Client: A glutamate on a helix, with neighbouring leucines one turn along, marks the site on this target, a DUF2642 domain-containing protein from Lacticaseibacillus. The binder is a nanobody, numbered sequentially along its chain.

The target sequence: MLMAQRTTEIISILEDALLTKRPVQIHTIDKRKLHGVIDAITPGQVKPYADRSTVTITTAKGETRVQEYAIAKIAWA

The starting nanobody: EVQLVESGGGLVQTGDSLRLSCAASGSNLSNSLFAWFRQAPGKQRELVARVFFPPNIRYADFAKVRFTISRDTAKQTVYLQMSSLRPEDTAVYYCAVSKKRDTYWGQGTQVTVSS

Backbone model:
Amino acid sequence: MLMAQRTTEIISILEDALLTKRPVQIHTIDKRKLHGVIDAITPGQVKPYADRSTVTITTAKGETRVQEYAIAKIAWA
Amino acid sequence: EVQLVESGGGLVQTGDSLRLSCAASGSNLSNSLFAWFRQAPGKQRELVARVFFPPNIRYADFAKVRFTISRDTAKQTVYLQMSSLRPEDTAVYYCAVSKKRDTYWGQGTQVTVSS
């Protein structure tokens, strides 16, 4: 059984990728695969969702969004 | 246009403390991710700490115990409190902020820790 990536590591890579604009590969819990550059991490704006962040990613197919909690794995591309 | 100015660096002795400041101007950055990086001679720039919204503060492993990042939102200023400094902390320390699709960097402040 493969070890799951820790949440703290996922957040660390997300924020590093946001700052450096290095490409990443993201696998979501619903099995989407995203490859691209992190454009934004937007904190939750509406209560009770204030602690939920949205990650905006530019891929080859365009801009898409994924909830931070839905990211199962992230790696540098 | 966003501008970042670091200050507070200098020459200190092993065991000393320093507080670095990063003053930001040119845009509203209250919801932006700020970070401190450092670069020692001949090495790649490395993350020290970053702050987003509480509880979104993260530190590099070497910084977890000895360094504290904080922000004053009213002044748009981010701080790095460094304690128990060691010669290996010698580096230029850079502030960075992410806003929209861009990352802005300061010019850096030198920290030199002598034996």

Consultant: Every structure and every shift in binding here comes from computation, with nothing measured. Each step is compared with the reference, the best design so far, which at first is the starting nanobody.

Client: Does phenylalanine 52 to valine, in the binder's CDR2 loop, enhance binding?

Consultant: No, it is predicted to reduce binding. Neither the starting design nor this variant has a reliable placement on the target, so contacts cannot tell us why. Phe52 stays.

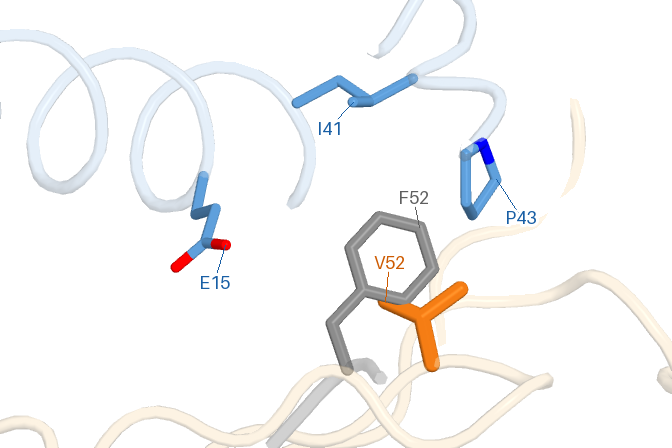
Binder phenylalanine 52 to valine, with the old side chain gray, the new one orange, and target Glu15, Ile41 and Pro43 blue. In every panel, a dashed line is a polar contact in that particular model; some don't hold up in repeat predictions, and the text doesn't count them.

Client: Does lysine 100 to arginine, in CDR3, weaken the interaction?

Consultant: No, the predicted interaction is essentially unaffected. The substitution preserves a long, positive side chain, but the binding geometry remains uncertain. The reference keeps Lys100.

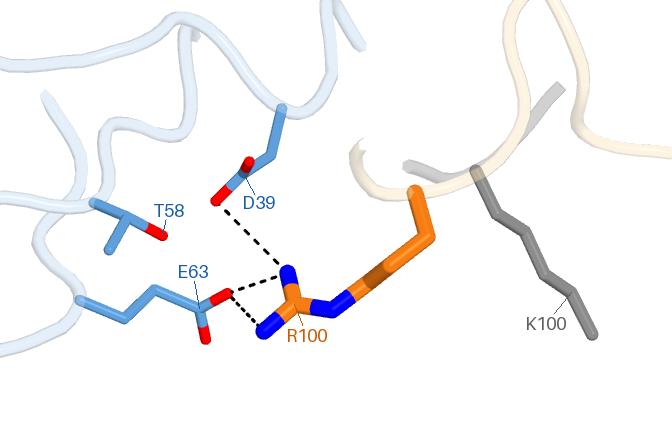
Binder lysine 100 to arginine, with target Asp39, Thr58 and Glu63.

Client: Does serine 98 to arginine, also in CDR3, disrupt association with the target?

Consultant: Yes, association is predicted to suffer. A small polar side chain becomes long and charged, but with neither version convincingly docked, no particular contact can be blamed. The substitution is dropped.

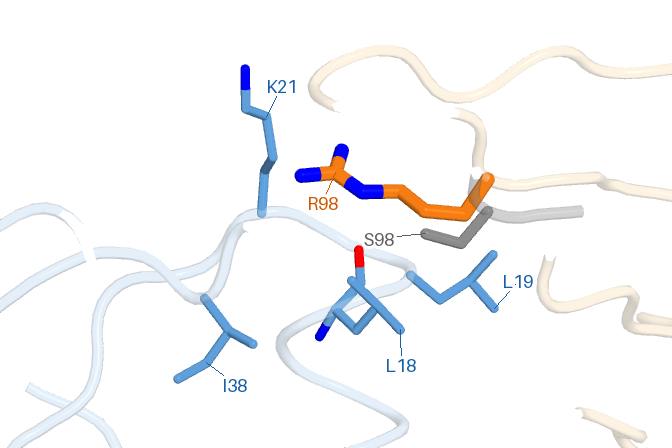
Binder serine 98 to arginine, with target Leu18, Leu19, Lys21 and Ile38.

Client: Summarise the binding consequence of serine 98 to proline.

Consultant: Greatly enhanced binding, as predicted against the starting design. The binder now takes a well-defined position, with its Pro98 resting against Leu18 and Leu19 on the target helix. Proline offers a compact nonpolar ring and restricts the backbone, so it may both suit the leucines and hold CDR3 in a useful shape. This variant becomes the reference.

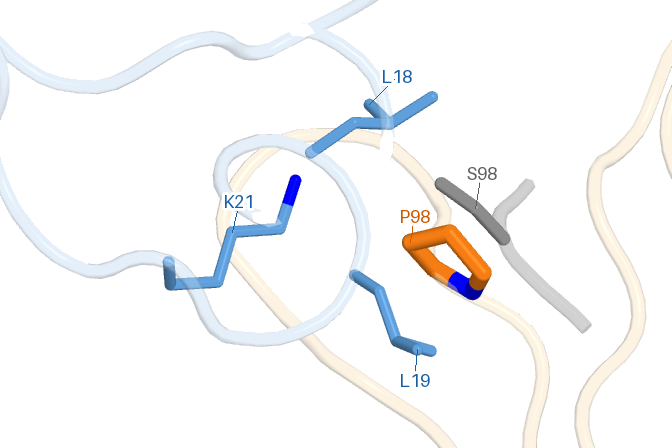
Binder serine 98 to proline, with target Leu18, Leu19 and Lys21.

Client: Does asparagine 31 to aspartate, in CDR1, enhance binding?

Consultant: No, it reduces predicted binding. Binder Asn31 lies against Pro43 in a target loop, whereas aspartate makes no lasting contact. The side chains are similar in size, so the likely difficulty is the negative charge, which a proline ring cannot compensate. Asn31 stays.

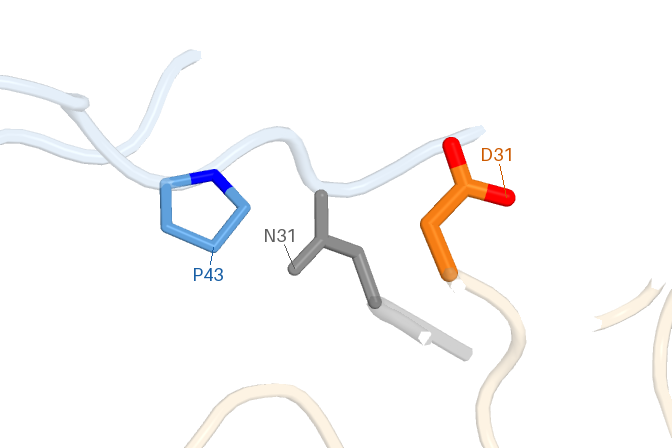
Binder asparagine 31 to aspartate, with target Pro43.

Client: Does lysine 99 to histidine, in CDR3, weaken the interaction?

Consultant: No, the modelled interaction tightens. Neither residue touches the target consistently, so the contacts do not explain the gain. An effect on loop shape or charge is possible, but that is conjecture. His99 joins Pro98 in the reference.

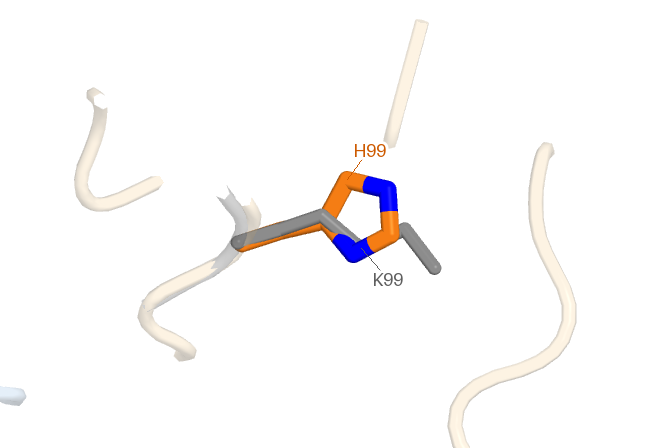
Binder lysine 99 to histidine, with no target residue near enough to be drawn.

Client: Does asparagine 56 to arginine, in CDR2, disrupt association?

Consultant: No, association is predicted to improve. Binder Asn56 hydrogen-bonds to target Glu15. Arginine instead forms salt bridges with target Glu15 and Glu68 and leans on Ile11. Its length and broad positive tip probably let it span the glutamates while also covering nonpolar surface. Elsewhere, binder Arg101 gains a hydrogen bond to target Thr58. Arg56 is carried forward.

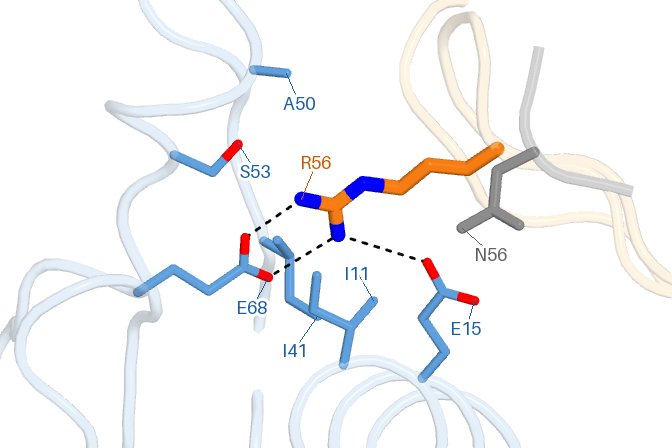
Binder asparagine 56 to arginine, with target residues including Ile11, Glu15 and Glu68.

Client: Summarise what phenylalanine 53 to serine, in CDR2, means for binding.

Consultant: Reduced binding is expected. The binder's Phe53 ring covers target Ile41 and Pro43, while serine only grazes Pro43. The neighbouring binder Phe52 also loses target Leu18. Binder Arg50 gains a hydrogen bond to target Ser12 and packing against Glu15, but these apparently cannot replace the lost hydrophobic contact. Phe53 stays.

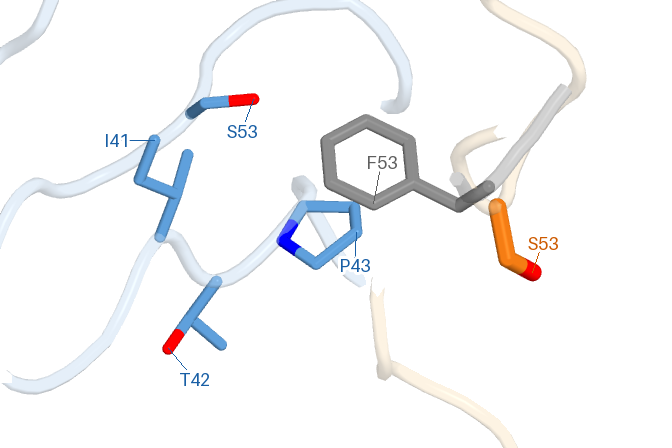
Binder phenylalanine 53 to serine, with target Ile41, Thr42, Pro43 and Ser53.

Client: Does phenylalanine 53 to asparagine enhance binding?

Consultant: No, it also reduces predicted binding. Asparagine gives up target Ile41 and hardly reaches Pro43, with the same loss at binder Phe52 and the same gains at binder Arg50. Together, these polar replacements suggest that this patch needs a large nonpolar face over it. The reference is unchanged.

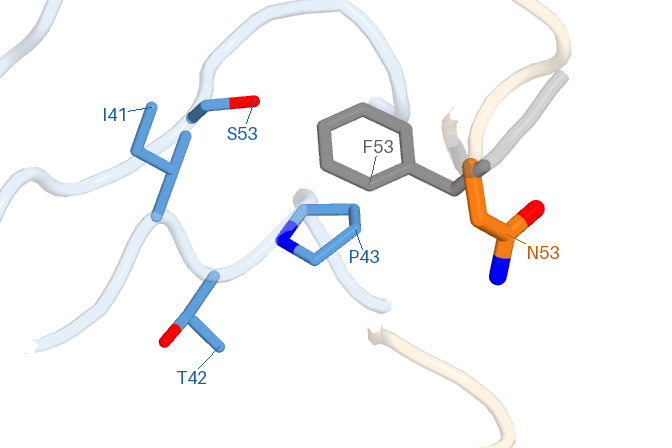
Binder phenylalanine 53 to asparagine, with target Ile41, Thr42, Pro43 and Ser53.

Client: Does arginine 101 to histidine, in CDR3, weaken the interaction?

Consultant: No, the computed interaction is essentially unaffected. Binder Arg101 lies against the target's strand residues Asp39 and Thr58, forming a salt bridge with the first and a hydrogen bond with the second. Histidine makes only a hydrogen bond to Asp39. Arginine's extra contacts seem to add little, perhaps because polar groups must shed water to pair. With no clear gain, Arg101 stays.

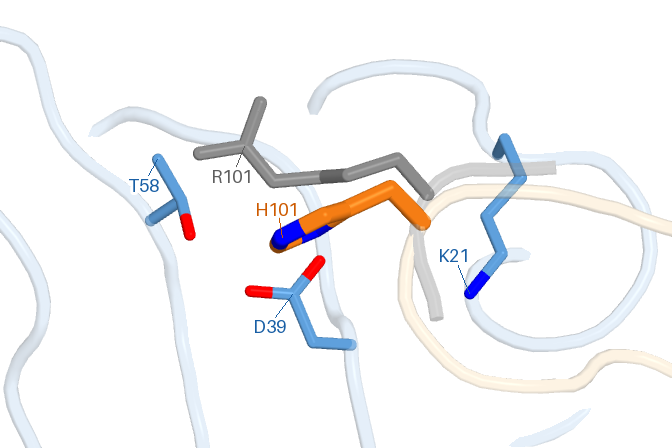
Binder arginine 101 to histidine, with target Lys21, Asp39 and Thr58.

Client: Does leucine 33 to phenylalanine, in CDR1, disrupt association?

Consultant: Yes, modelled association is severely disrupted. Both side chains touch target Glu15, Leu18 and Leu19, and the losses appear nearby. Binder Phe52 comes away from target Glu15 and Leu18, and binder Arg50 loses its hydrogen bond to the backbone of target Ser12. The bulkier ring probably crowds a snug interface and displaces its neighbours. Leu33 stays.

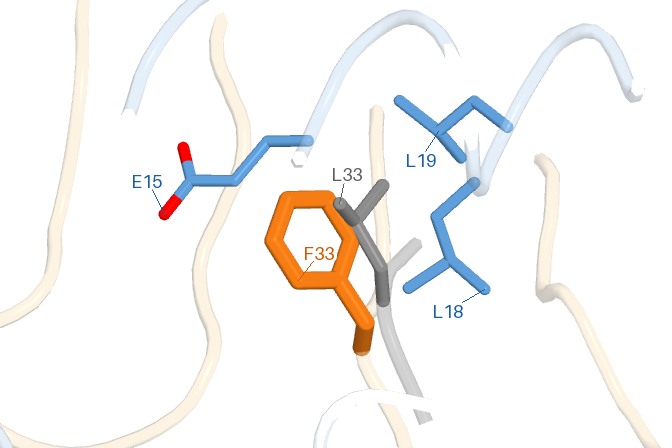
Binder leucine 33 to phenylalanine, with target Glu15, Leu18 and Leu19.

Client: Summarise the binding consequence of alanine 96 to tyrosine, at the base of CDR3.

Consultant: Greatly reduced predicted binding. Binder Ala96 only brushes target Leu19, whereas tyrosine presses against it and hydrogen-bonds to its backbone. However, binder Ala35 and Pro98 both lose that leucine, and binder Arg50 loses its bond to the target's Ser12 backbone. Tyrosine seems to act as a wedge, making its own contacts at the expense of the surrounding fit. Ala96 stays.

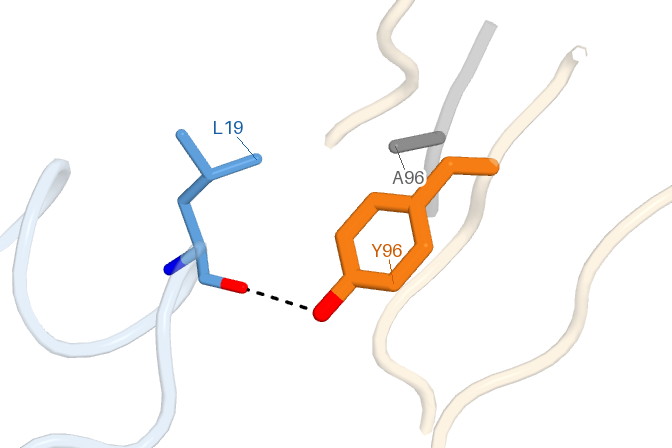
Binder alanine 96 to tyrosine, with target Leu19.

Client: Does arginine 56 to lysine enhance binding?

Consultant: No, it is expected to reduce binding. Lysine keeps the salt bridge to target Glu15 but loses Glu68 and Ile11. Since asparagine also engages only Glu15, arginine's advantage probably lies in its wider reach, which positive charge alone does not supply. The reference keeps Arg56.

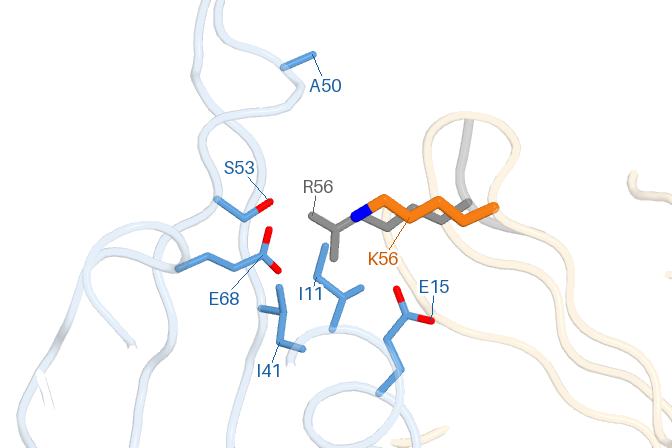
Binder arginine 56 to lysine, with target residues including Ile11, Glu15 and Glu68.

Client: Does phenylalanine 52 to valine weaken the interaction when made in the current reference?

Consultant: Yes, it weakens the predicted interaction greatly. This time there is a defined interface to read: binder Phe52 spans target Glu15 and Leu18 on the helix and Ile41 on a strand. Valine retains only Glu15. Although hydrophobic, it appears too short to reach the others, and new packing of binder Arg50 against Glu15 does not compensate. Phe52 stays.

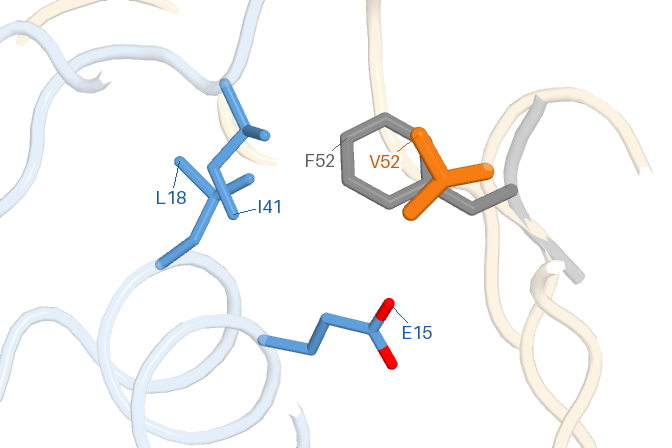
Binder phenylalanine 52 to valine, with target Glu15, Leu18 and Ile41.

Client: Does arginine 58 to lysine, in CDR2, disrupt association?

Consultant: No, predicted association is about the same. Either side chain hydrogen-bonds to target Ser12. Lysine adds a salt bridge with target Asp16, and binder Arg50 gains a hydrogen bond to Ser12, yet these additions bring no clear benefit. Either long, positive residue seems to serve here, and the reference keeps Arg58.

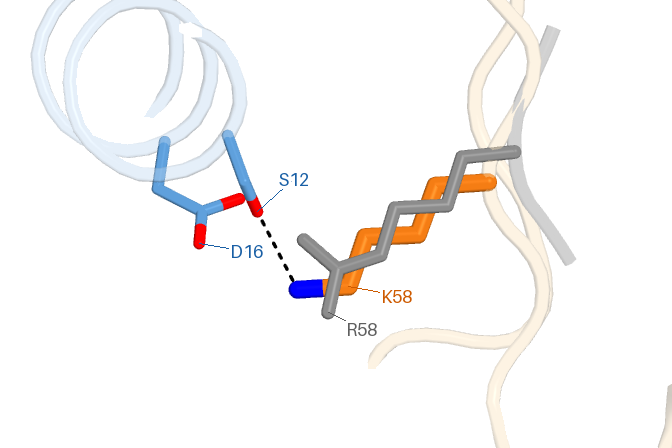
Binder arginine 58 to lysine, with target Ser12 and Asp16.

Client: Summarise the effect of proline 98 to lysine on binding.

Consultant: Reduced binding, in the prediction. Lysine still touches target Leu18 and adds a hydrogen bond to its backbone, but it leaves Leu19, as do binder Leu33 and Ala35. The backbone hydrogen bond to target Lys21 passes from binder Lys100 to Arg101, and binder Arg50 gains contacts with target Ser12 and Glu15. This suggests a shifted loop that encloses Leu19 less well. Pro98 stays.

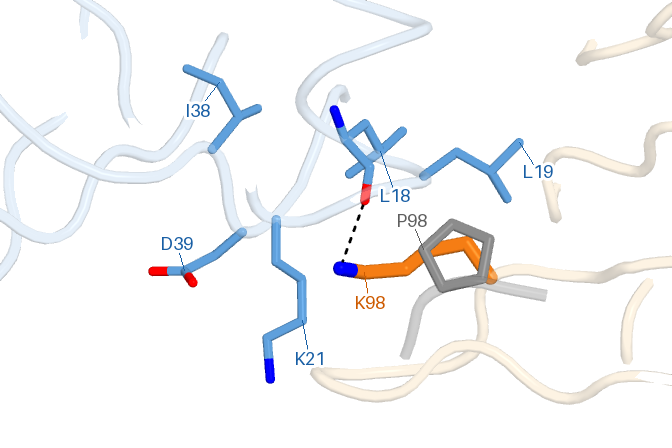
Binder proline 98 to lysine, with target residues including Leu18, Leu19 and Lys21.

Client: Does asparagine 31 to tyrosine enhance binding?

Consultant: No, computed binding is essentially unaltered. Tyrosine rests on target Pro43 as asparagine does, while binder Arg101 loses its hydrogen bond to target Thr58. Taken with the aspartate step, this suggests that the position tolerates extra size better than negative charge. Asn31 stays.

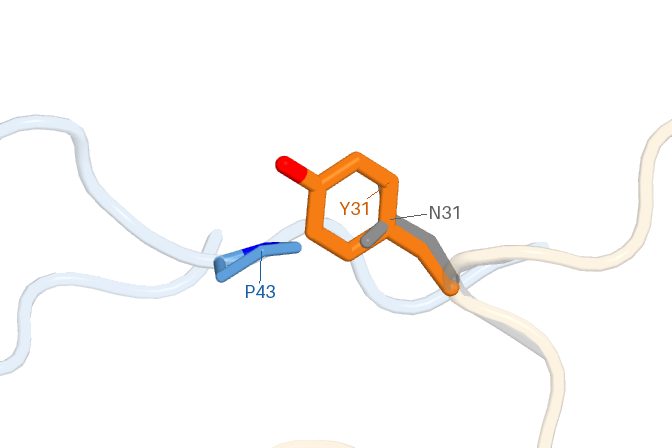
Binder asparagine 31 to tyrosine, with target Pro43.

Client: Does proline 98 to tryptophan weaken the interaction?

Consultant: Yes, the modelled interaction is far weaker. Tryptophan touches target Leu18 and Ala40 and hydrogen-bonds to the Asp39 backbone, but abandons Leu19. Binder Ala35 also loses target Leu19, binder Phe52 loses Leu18, and binder Lys100 loses its backbone bond to target Lys21. A new salt bridge from binder Arg101 to target Glu63 does not make up the difference. Given serine, arginine and lysine as well, the position seems to favor proline's compact, rigid shape. The substitution is dropped.

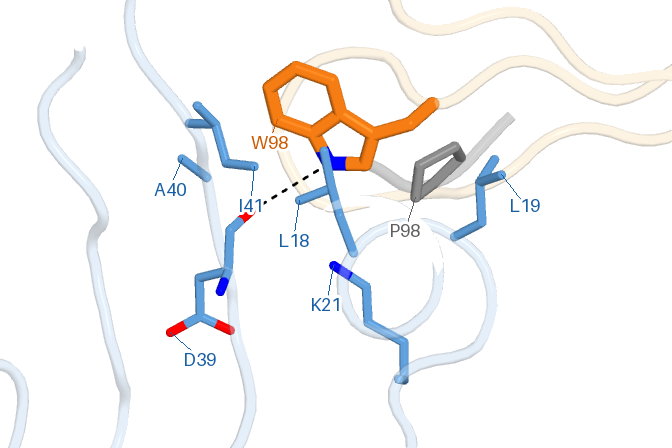
Binder proline 98 to tryptophan, with target residues including Leu18, Leu19, Asp39 and Ala40.

Client: Which design is best overall?

Consultant: The one combining serine 98 to proline, lysine 99 to histidine and asparagine 56 to arginine. It is predicted to bind far better than the start, and its interface is modelled with confidence.

Its sequence: EVQLVESGGGLVQTGDSLRLSCAASGSNLSNSLFAWFRQAPGKQRELVARVFFPPRIRYADFAKVRFTISRDTAKQTVYLQMSSLRPEDTAVYYCAVPHKRDTYWGQGTQVTVSS

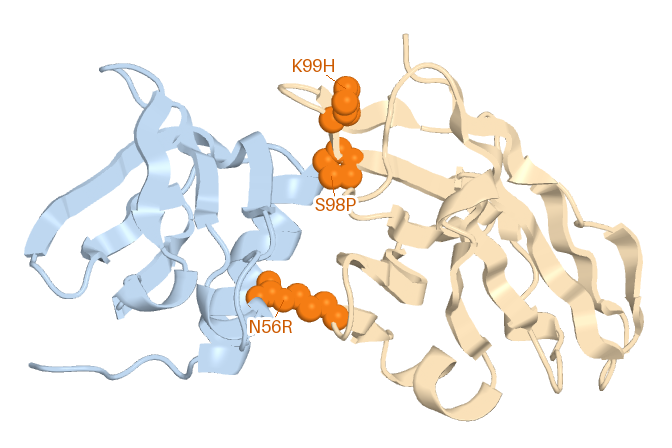
The whole final complex, with the target pale blue, the binder pale orange and the side chains that differ from the start as orange spheres.

Client: What does this target want from a binder?

Consultant: The predictions favor a close nonpolar fit around target Leu18 and Leu19, supplied by binder Leu33, Ala35, framework Phe37 and Pro98, with a small residue at binder position 96. Beside that core, they favor large aromatic rings at binder positions 52 and 53, reaching from the helix across target Ile41 and Pro43.

The target's acidic residues are met by positive side chains. Binder Arg50 pairs with target Glu15 and Asp16, though no step tests it directly, and binder position 56 favors arginine, which links target Glu15 and Glu68. Histidine is favored at binder position 99 for reasons the contacts leave open, while positions 31, 58 and 101 allow some variation.

On the binder, the predictions argue against negative charge at 31, smaller side chains at 52, 53 or 56, and added bulk at 33, 96 or 98. Around the target's leucines, a larger residue can make new contacts of its own while costing its neighbours theirs.